Scientist: The target is fructose 1,6-bisphosphatase from Microbacterium oryzae.

Target sequence: MLTRTIRATAATAILAASLIATAGCSQIAAMAQPIVERTPDASSTSAAGTDDAAAFESVLSQDGSVSLTTDVADDLEVTIDVWAESPKRTQEWTTTGDKTFGYAINVADYRVAEKATLDQKRRVYLSQLAVTSTLSPAQTPGPVNFTTDPRTLVPSDAMSTDRGLLLNSFQGGLLVPESTISQLPDGTTGITLDFALTLSAEGSPNSDGSFSEQTIHQTLPIAIFAAQS

Starting minibinder: SEEEFIERVAYRYRGLIMLLAYYYREELEELGISREELIEELRRELKEFIEDMVDDDELEVVFDLIDEAVEEIMSQ

In silico complex, binder last:
């Protein structure tokens, strides 16, 4: 009772923080608004390698949340919204403490109105979610490493088919409210997650023969801070 | 345009709110959280966090979308 009460209230507060990060994500993620700017200006964010501050600049760590957006077709965007459980305390994420965050995966078809019926939208199904990780500076595999069928993570009445979980139903897509990264090796200054989504996207609305499959990747850098010495 | 940007942002926020309300519908009912209480909590948390990052027009659009999403989900 009390734990569920706290989780529901915390989830609402965390989702509100995610809404904030989505509004601010124009600083880092590719934005729909500036079609002309396809390439990120700071394309070397992951290439710096040896500079601790540059290598682990993380919007999630700085802002408490972030949106990772990818076009799967013209005006058809898949977004992973990520939020820390405590958005204002991400600087407390050290190698030894629990680092808890949630995320949601949704699709927007901007060729139609937000409230358009499913028959008017290009349906997008998620058949596989895989998350892997890389530790920095070691550049070795991290402890986050799983592959799952998203249909096992949803309420029983979610719209699912043999193609996967429907991401753009009226109920929304996938919600993973709580993921935890626990102990990391001493000396770790960052962990980068790679979200691999296997999607089946409809080429035109209400056209079963137009589905095509692809796997997209989005990376999430997470800064790991030194313990107070 | 700024209007198009606000509408795309609004589209995404509504989607997140609908998703949350759907996944936690039973818990919200068990807790007896009213539509007004949920709306007020979402507005309060959002305002505290983003008021320095968005202008008043953007904030008002997001607030209106929170209201609409909560009303739609809770009425089902």
């Amino acid at each position: 009772m009390l734990t569920r009460t706290i989780r529901a209230t915390a989830a609402t507060a965390i989702l509100a923080a995610s809404l904030i990060a989505t509004a601010g994500c124009s600083q880092i993620a590719a934005m729909a608004q500036p079609i002309v700017e396809r390439t990120p200006d700071a394309s070397s964010t992951s290439a710096a390698g040896t500079d601790d501050a540059a290598a682990f600049e993380s919007v999630l760590s700085q802002d408490g949340s972030v949106s990772l957006t990818t076009d799967v077709a013209d005006d058809l965007e898949v977004t992973i919204d990520v939020w820390a459980e405590s958005p204002k305390r991400t600087q407390e994420w050290t190698t030894t403490g629990d680092k808890t965050f949630g995320y949601a995966i949704n699709v927007a078809d901007y060729r139609v109105a937000e409230k358009a019926t499913l028959d008017q939208k290009r349906r997008v199904y998620l058949s596989q979610l895989a998350v892997t990780s890389t530790l920095s500076p070691a550049q070795t595999p991290g402890p986050v490493n799983f592959t799952t069928d998203p249909r096992t993570l949803v309420p029983s009445d979610a719209m699912s088919t043999d193609r996967g979980l429907l991401l753009n139903s009226f109920q929304g897509g996938l919600l993973v409210p709580e993921s935890t990264i626990s102990q990391l090796p001493d000396g770790t200054t960052g962990i980068t997650l790679d979200f691999a989504l296997t999607l089946s996207a409809e080429g035109s609305p209400n056209s079963d023969g137009s589905f095509s499959e692809q796997t997209i990747h989005q990376t999430l850098p997470i800064a790991i801070f030194a313990a107070q010495s | 345009s700024e209007e198009e940007f606000i509408e795309r942002v609004a589209y995404r926020y509504r989607g997140l709110i609908m998703l949350l309300a759907y996944y936690y519908r039973e818990e919200l009912e068990e807790l007896g959280i009213s539509r007004e209480e949920l709306i007020e909590e979402l507005r309060r948390e959002l305002k505290e966090f983003i008021e320095d990052m968005v202008d008043d027009d953007e904030l008002e659009v997001v607030f209106d979308l929170i209201d609409e999403a909560v009303e739609e989900i809770m009425s089902q």

All structures and binding effects here are model predictions, so experiments might show something different.

What does L19T do, in the binder's first helix?

Colleague: It is expected to help, and becomes the baseline. The leucine rests against target G172, G173 and L175. Threonine still touches G173, and adds hydrogen bonds to that residue's backbone and to target N106. A small side chain with a hydroxyl probably suits these polar groups better. The binder also shifts, bringing its Y11 against target D109.

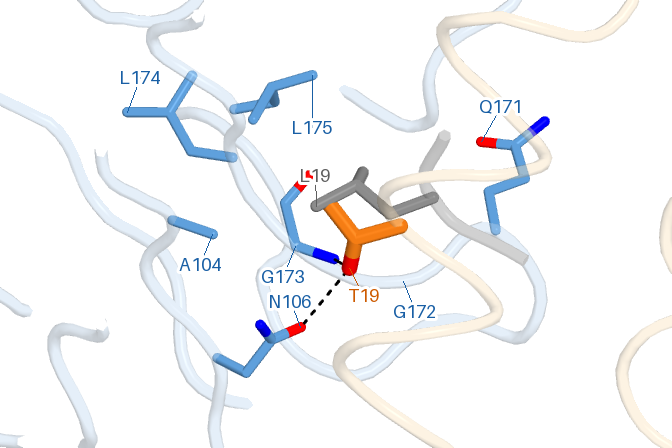
L19T beside target N106, G172, G173 and L175, with the old side chain gray, the new one orange and target residues blue. Throughout, dashed lines are the polar contacts of just the one model drawn; the discussion ignores those that don't recur across predictions.

Scientist: What about L28Y, further along that helix?

Colleague: That gives a large predicted gain and is carried forward. The leucine only grazes target A10, and the tyrosine has no lasting contact, so local contacts don't explain it. The effect may be indirect: the binder resettles, its A10 meets target E114, and its Y11 gains backbone hydrogen bonds in the same target loop.

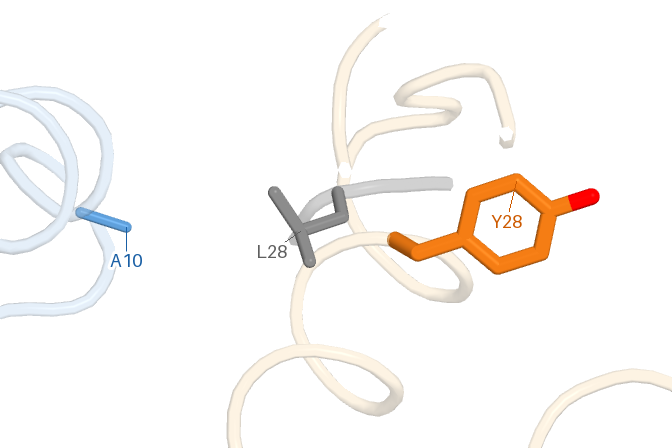
L28Y shown with target A10.

Scientist: And Y11W together with R12Y, also in the first helix?

Colleague: The pair is expected to hurt badly, so the baseline stays. Binder Y11 hydrogen-bonds to the target backbone at D109, V112, A113 and E114, while binder R12 hydrogen-bonds to target S67 and forms a salt bridge with D81. The variant cannot be placed reliably, leaving its new contacts unknown. Tyrosine cannot replace arginine's charge, but either mutation could be responsible.

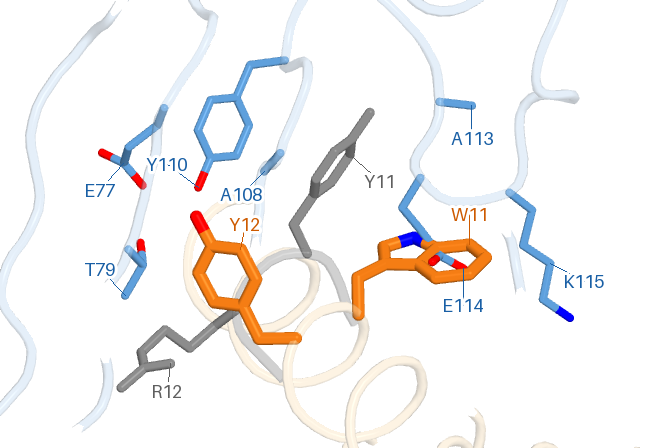
Y11W and R12Y laid onto the earlier design's pose, near target E77, T79, Y110 and E114.

Scientist: How does Y11R with T19L fare?

Colleague: It is predicted to destabilize the complex substantially, and is not kept. Arginine retains the tyrosine's hydrogen bonds to target D109 and V112, though not those to A113 and E114. Leucine gives up the threonine's bonds to target N106 and G173. Since this reverses an earlier gain, I suspect position 19, but the pair doesn't separate the effects.

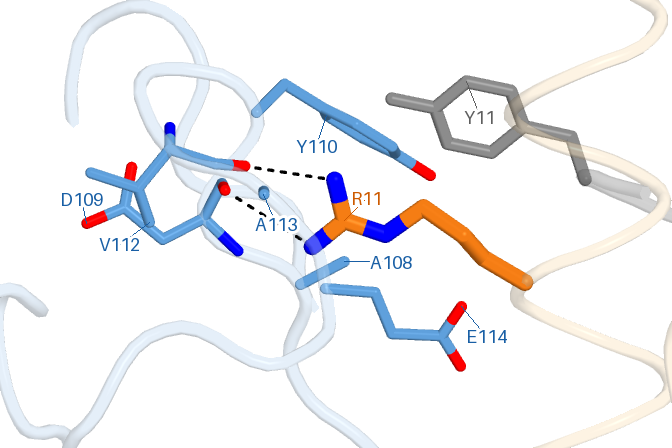
Y11R near target D109, Y110, V112 and E114, with the old binder laid onto the new pose.

Scientist: What happens with R14I, in the same helix?

Colleague: A large predicted loss, so the arginine stays. It lies against target E114 and K115 and forms a salt bridge with E114. Isoleucine still touches E114 but cannot pair with its charge, and the binder shifts. That attraction apparently matters more than any repulsion from K115.

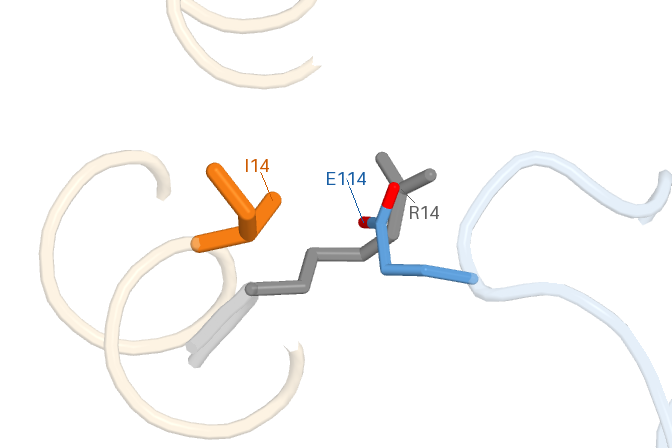
R14I beside target E114, with the old binder laid onto the new pose.

Scientist: And A10S, a helical turn earlier?

Colleague: This one is expected to help, and joins the baseline. The alanine sits against target E114, whereas the serine only brushes it, which hardly explains a gain. The benefit may come from the accompanying shift, which brings binder L16 onto target D81, Y24 onto target L175 and M53 onto target W83.

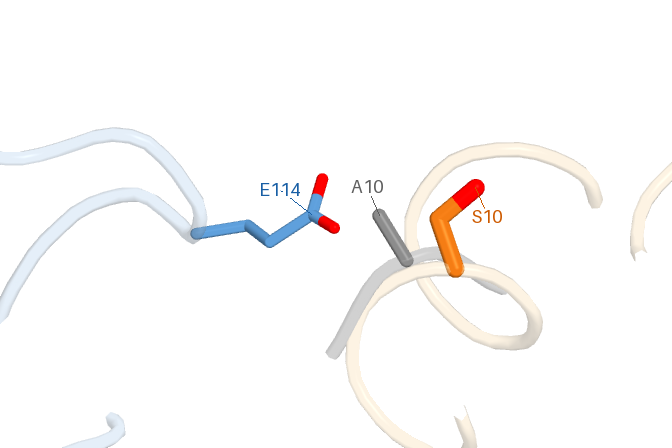
A10S beside target E114.

Scientist: What does D52L do in the second helix?

Colleague: It is expected to hurt considerably, and is dropped. The aspartate lightly touches target S65, P87 and K88, and the leucine only skims K88. As the binder moves, its L16 and M53 lose their packing on target W83. A negative charge near the lysine may help position this helix, although no salt bridge is predicted.

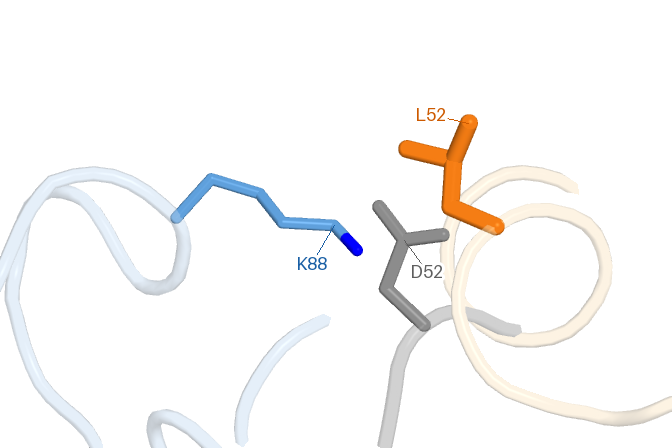
D52L near target K88, with the old binder laid onto the new pose.

Scientist: How about Y22H with E26D, in the first helix?

Colleague: The predicted binding is essentially unchanged, and the baseline stands. Binder Y22 lies along target P155, D157, A158 and Q171, hydrogen-bonding to D157 and the A158 backbone. Histidine only grazes Q171, and binder T19 loses its hydrogen bonds too. There may be compensation: unlike the glutamate, D26 stays clear of the like-charged target D157, and binder E7 gains contacts with target A113 and E114.

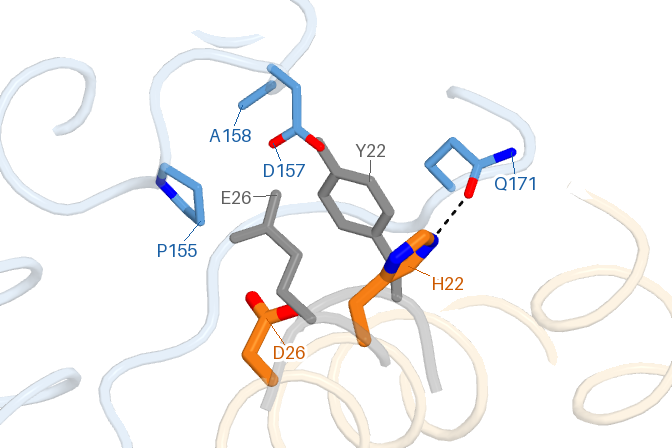
Y22H and E26D near target P155, D157, A158 and Q171.

Scientist: And Y11R combined with F49I, in the second helix?

Colleague: Together they are predicted to stabilize the complex, and both are kept. Arginine preserves the tyrosine's backbone hydrogen bonds to target D109 and V112 and its packing on Y110 and E114. Isoleucine rests on target W83 as the phenylalanine does, and binder L20 now reaches that ring too. Neither mutation can take sole credit, but arginine evidently can work at 11, which strengthens the suspicion that T19L causes the earlier loss.

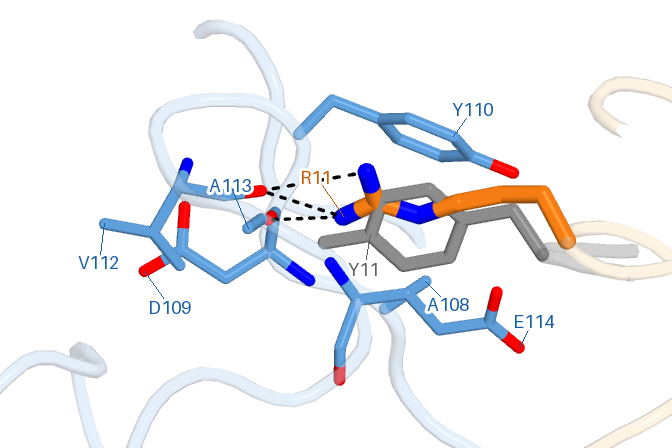
Y11R beside target D109, Y110, V112 and E114.

Scientist: What comes of Y22G?

Colleague: A predicted loss, so the tyrosine remains. Glycine has no side chain to cover target P155, D157, A158 and Q171 or make the tyrosine's hydrogen bonds. Since the histidine variant gives up most of those contacts without a net cost, glycine's tendency to loosen helices may also contribute.

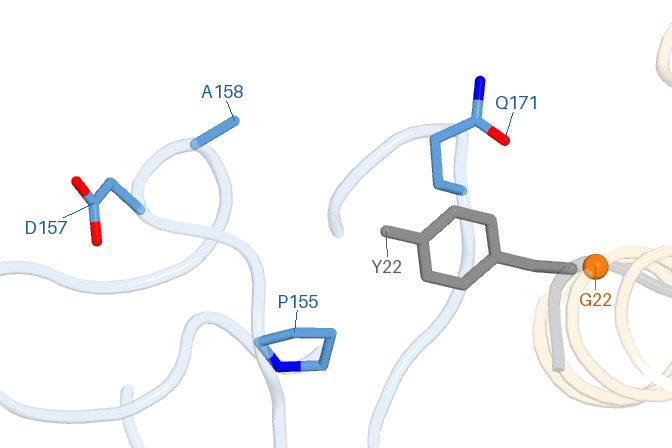
Y22G near target P155, D157, A158 and Q171.

Scientist: What about R12N?

Colleague: It is predicted to destabilize the complex severely, and is set aside. Arginine's hydrogen bond to target S67 and salt bridge with D81 disappear, and asparagine just brushes target Y110. Binder L20 and M53 also come off target W83. A short, neutral side chain seems unable to anchor the helix to these target strands.

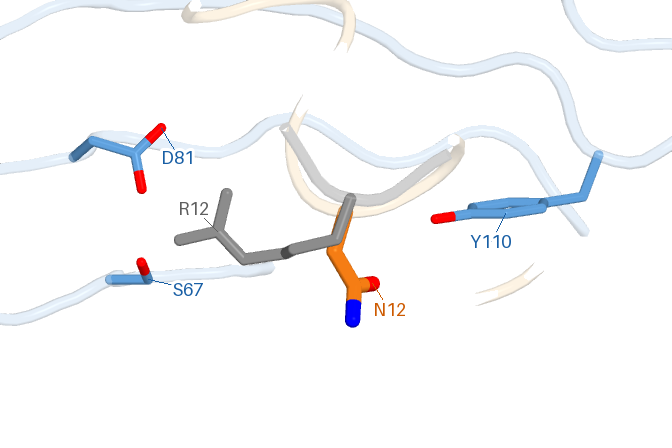
R12N shown with target S67, D81 and Y110.

Scientist: And R11D with R12K?

Colleague: That pair is expected to hurt, leaving the baseline as it is. Aspartate loses arginine's backbone hydrogen bonds to target D109 and V112 and puts a negative charge near target E114. Lysine keeps the positive charge at 12 but holds neither S67 nor D81 on the target. Arginine's reach and forked hydrogen-bonding tip may matter there, though the two mutations' effects can't be separated.

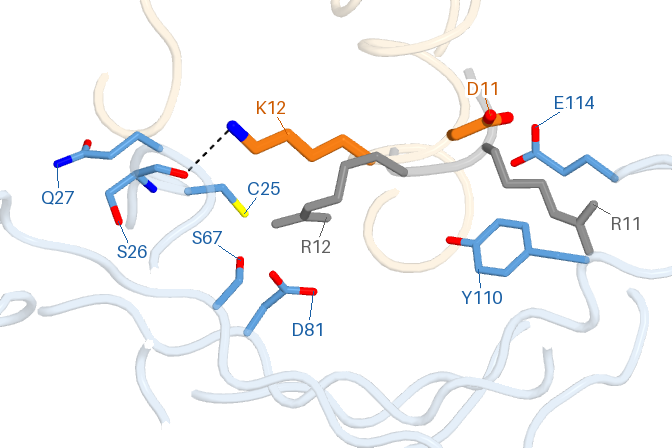
R11D and R12K shown with target S67, D81, Y110 and E114.

Scientist: What does E30T do, late in the first helix?

Colleague: It makes no appreciable predicted difference and isn't adopted. Neither glutamate nor threonine keeps in contact with the target, which probably explains the indifference.

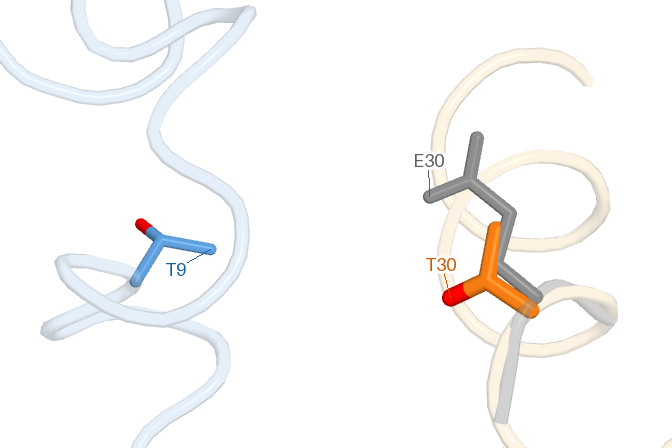
E30T shown with target T9.

Scientist: How does M18H with L31A fare, in that helix?

Colleague: The pair is predicted to be about neutral, so neither is retained. Methionine grazes target F170, Q171 and G172, while histidine hydrogen-bonds to the F170 backbone. Binder Y22 meanwhile loses its hydrogen bond to target D157 and its packing on P155, perhaps cancelling any benefit. Position 31 has no persistent target contact with either side chain.

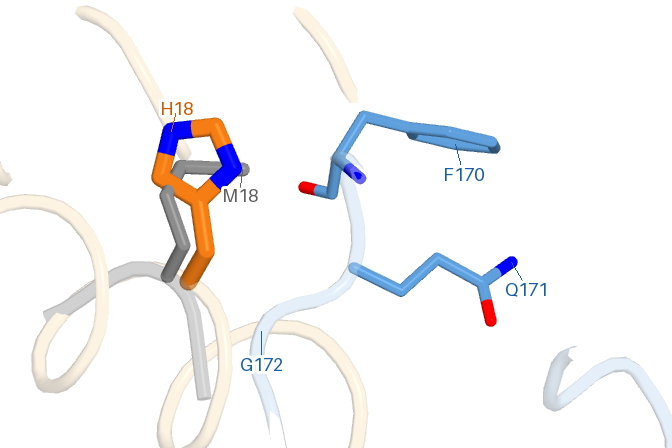
M18H beside target F170, Q171 and G172.

Scientist: And G15N, in the middle of that helix?

Colleague: Predicted binding holds about level, and the glycine stays. It only lightly touches target N106 and G172. Asparagine lies against N106 and hydrogen-bonds to the backbone of target V107. There is evidently room for it, but the new bond may merely repay the cost of taking a polar group out of water.

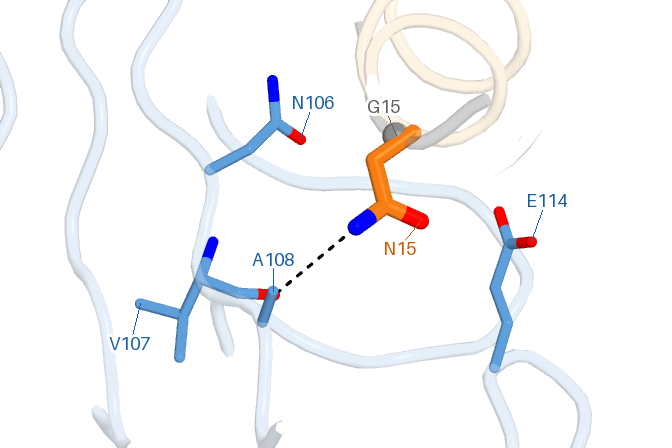
G15N beside target N106 and V107.

Scientist: What about Q76L, at the binder's C-terminus?

Colleague: No real change is expected, and it isn't kept. Glutamine only skims target F170, and leucine finds no stable contact, so this tail probably contributes little.

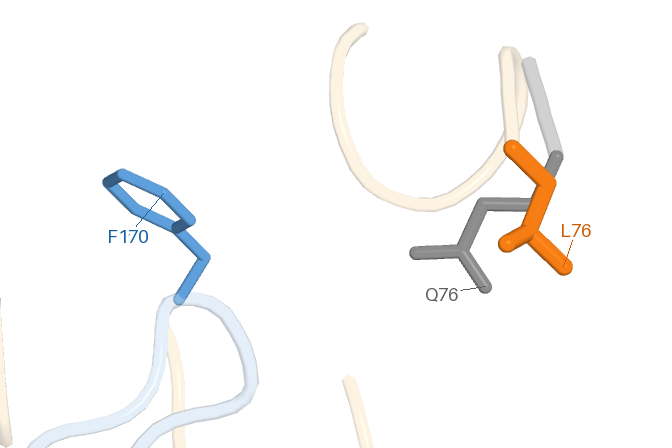
Q76L shown with target F170.

Scientist: Which design is best overall?

Colleague: The one carrying A10S, Y11R, L19T, L28Y and F49I. It shows a large predicted gain over the start, and its interface is modelled with confidence.

Final sequence: SEEEFIERVSRRYRGLIMTLAYYYREEYEELGISREELIEELRRELKEIIEDMVDDDELEVVFDLIDEAVEEIMSQ

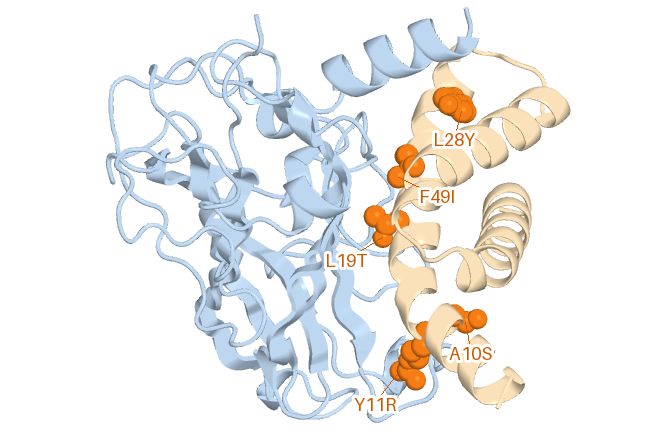
The whole final complex, with the target pale blue, the binder pale orange and side chains that differ from the start as orange spheres.

Scientist: So what does this target want from a binder?

Colleague: The predictions favor a first helix with arginine at 12 for target S67 and D81, and arginine at 14 for target E114. Position 11 suits arginine or tyrosine, long side chains that can hydrogen-bond to the target backbone at D109 and V112. At 19, the small, polar threonine is preferred to leucine beside target N106 and G173.

Hydrophobic packing accompanies those polar contacts. Binder L16, L20, I49 and M53 gather on target W83, while L20, Y23 and Y24 cover target L175. Binder Y22 and R25 engage target D157, although the tyrosine's contacts appear partly dispensable. Serine at 10 and tyrosine at 28 are also favored, probably through how the binder sits.

The predictions argue against replacing R12 or R14 with neutral residues, putting glycine at 22, or exchanging D52 for leucine. They also disfavor aspartate at 11 combined with lysine at 12. Mutations at peripheral positions such as 30 and 76 offer little predicted benefit.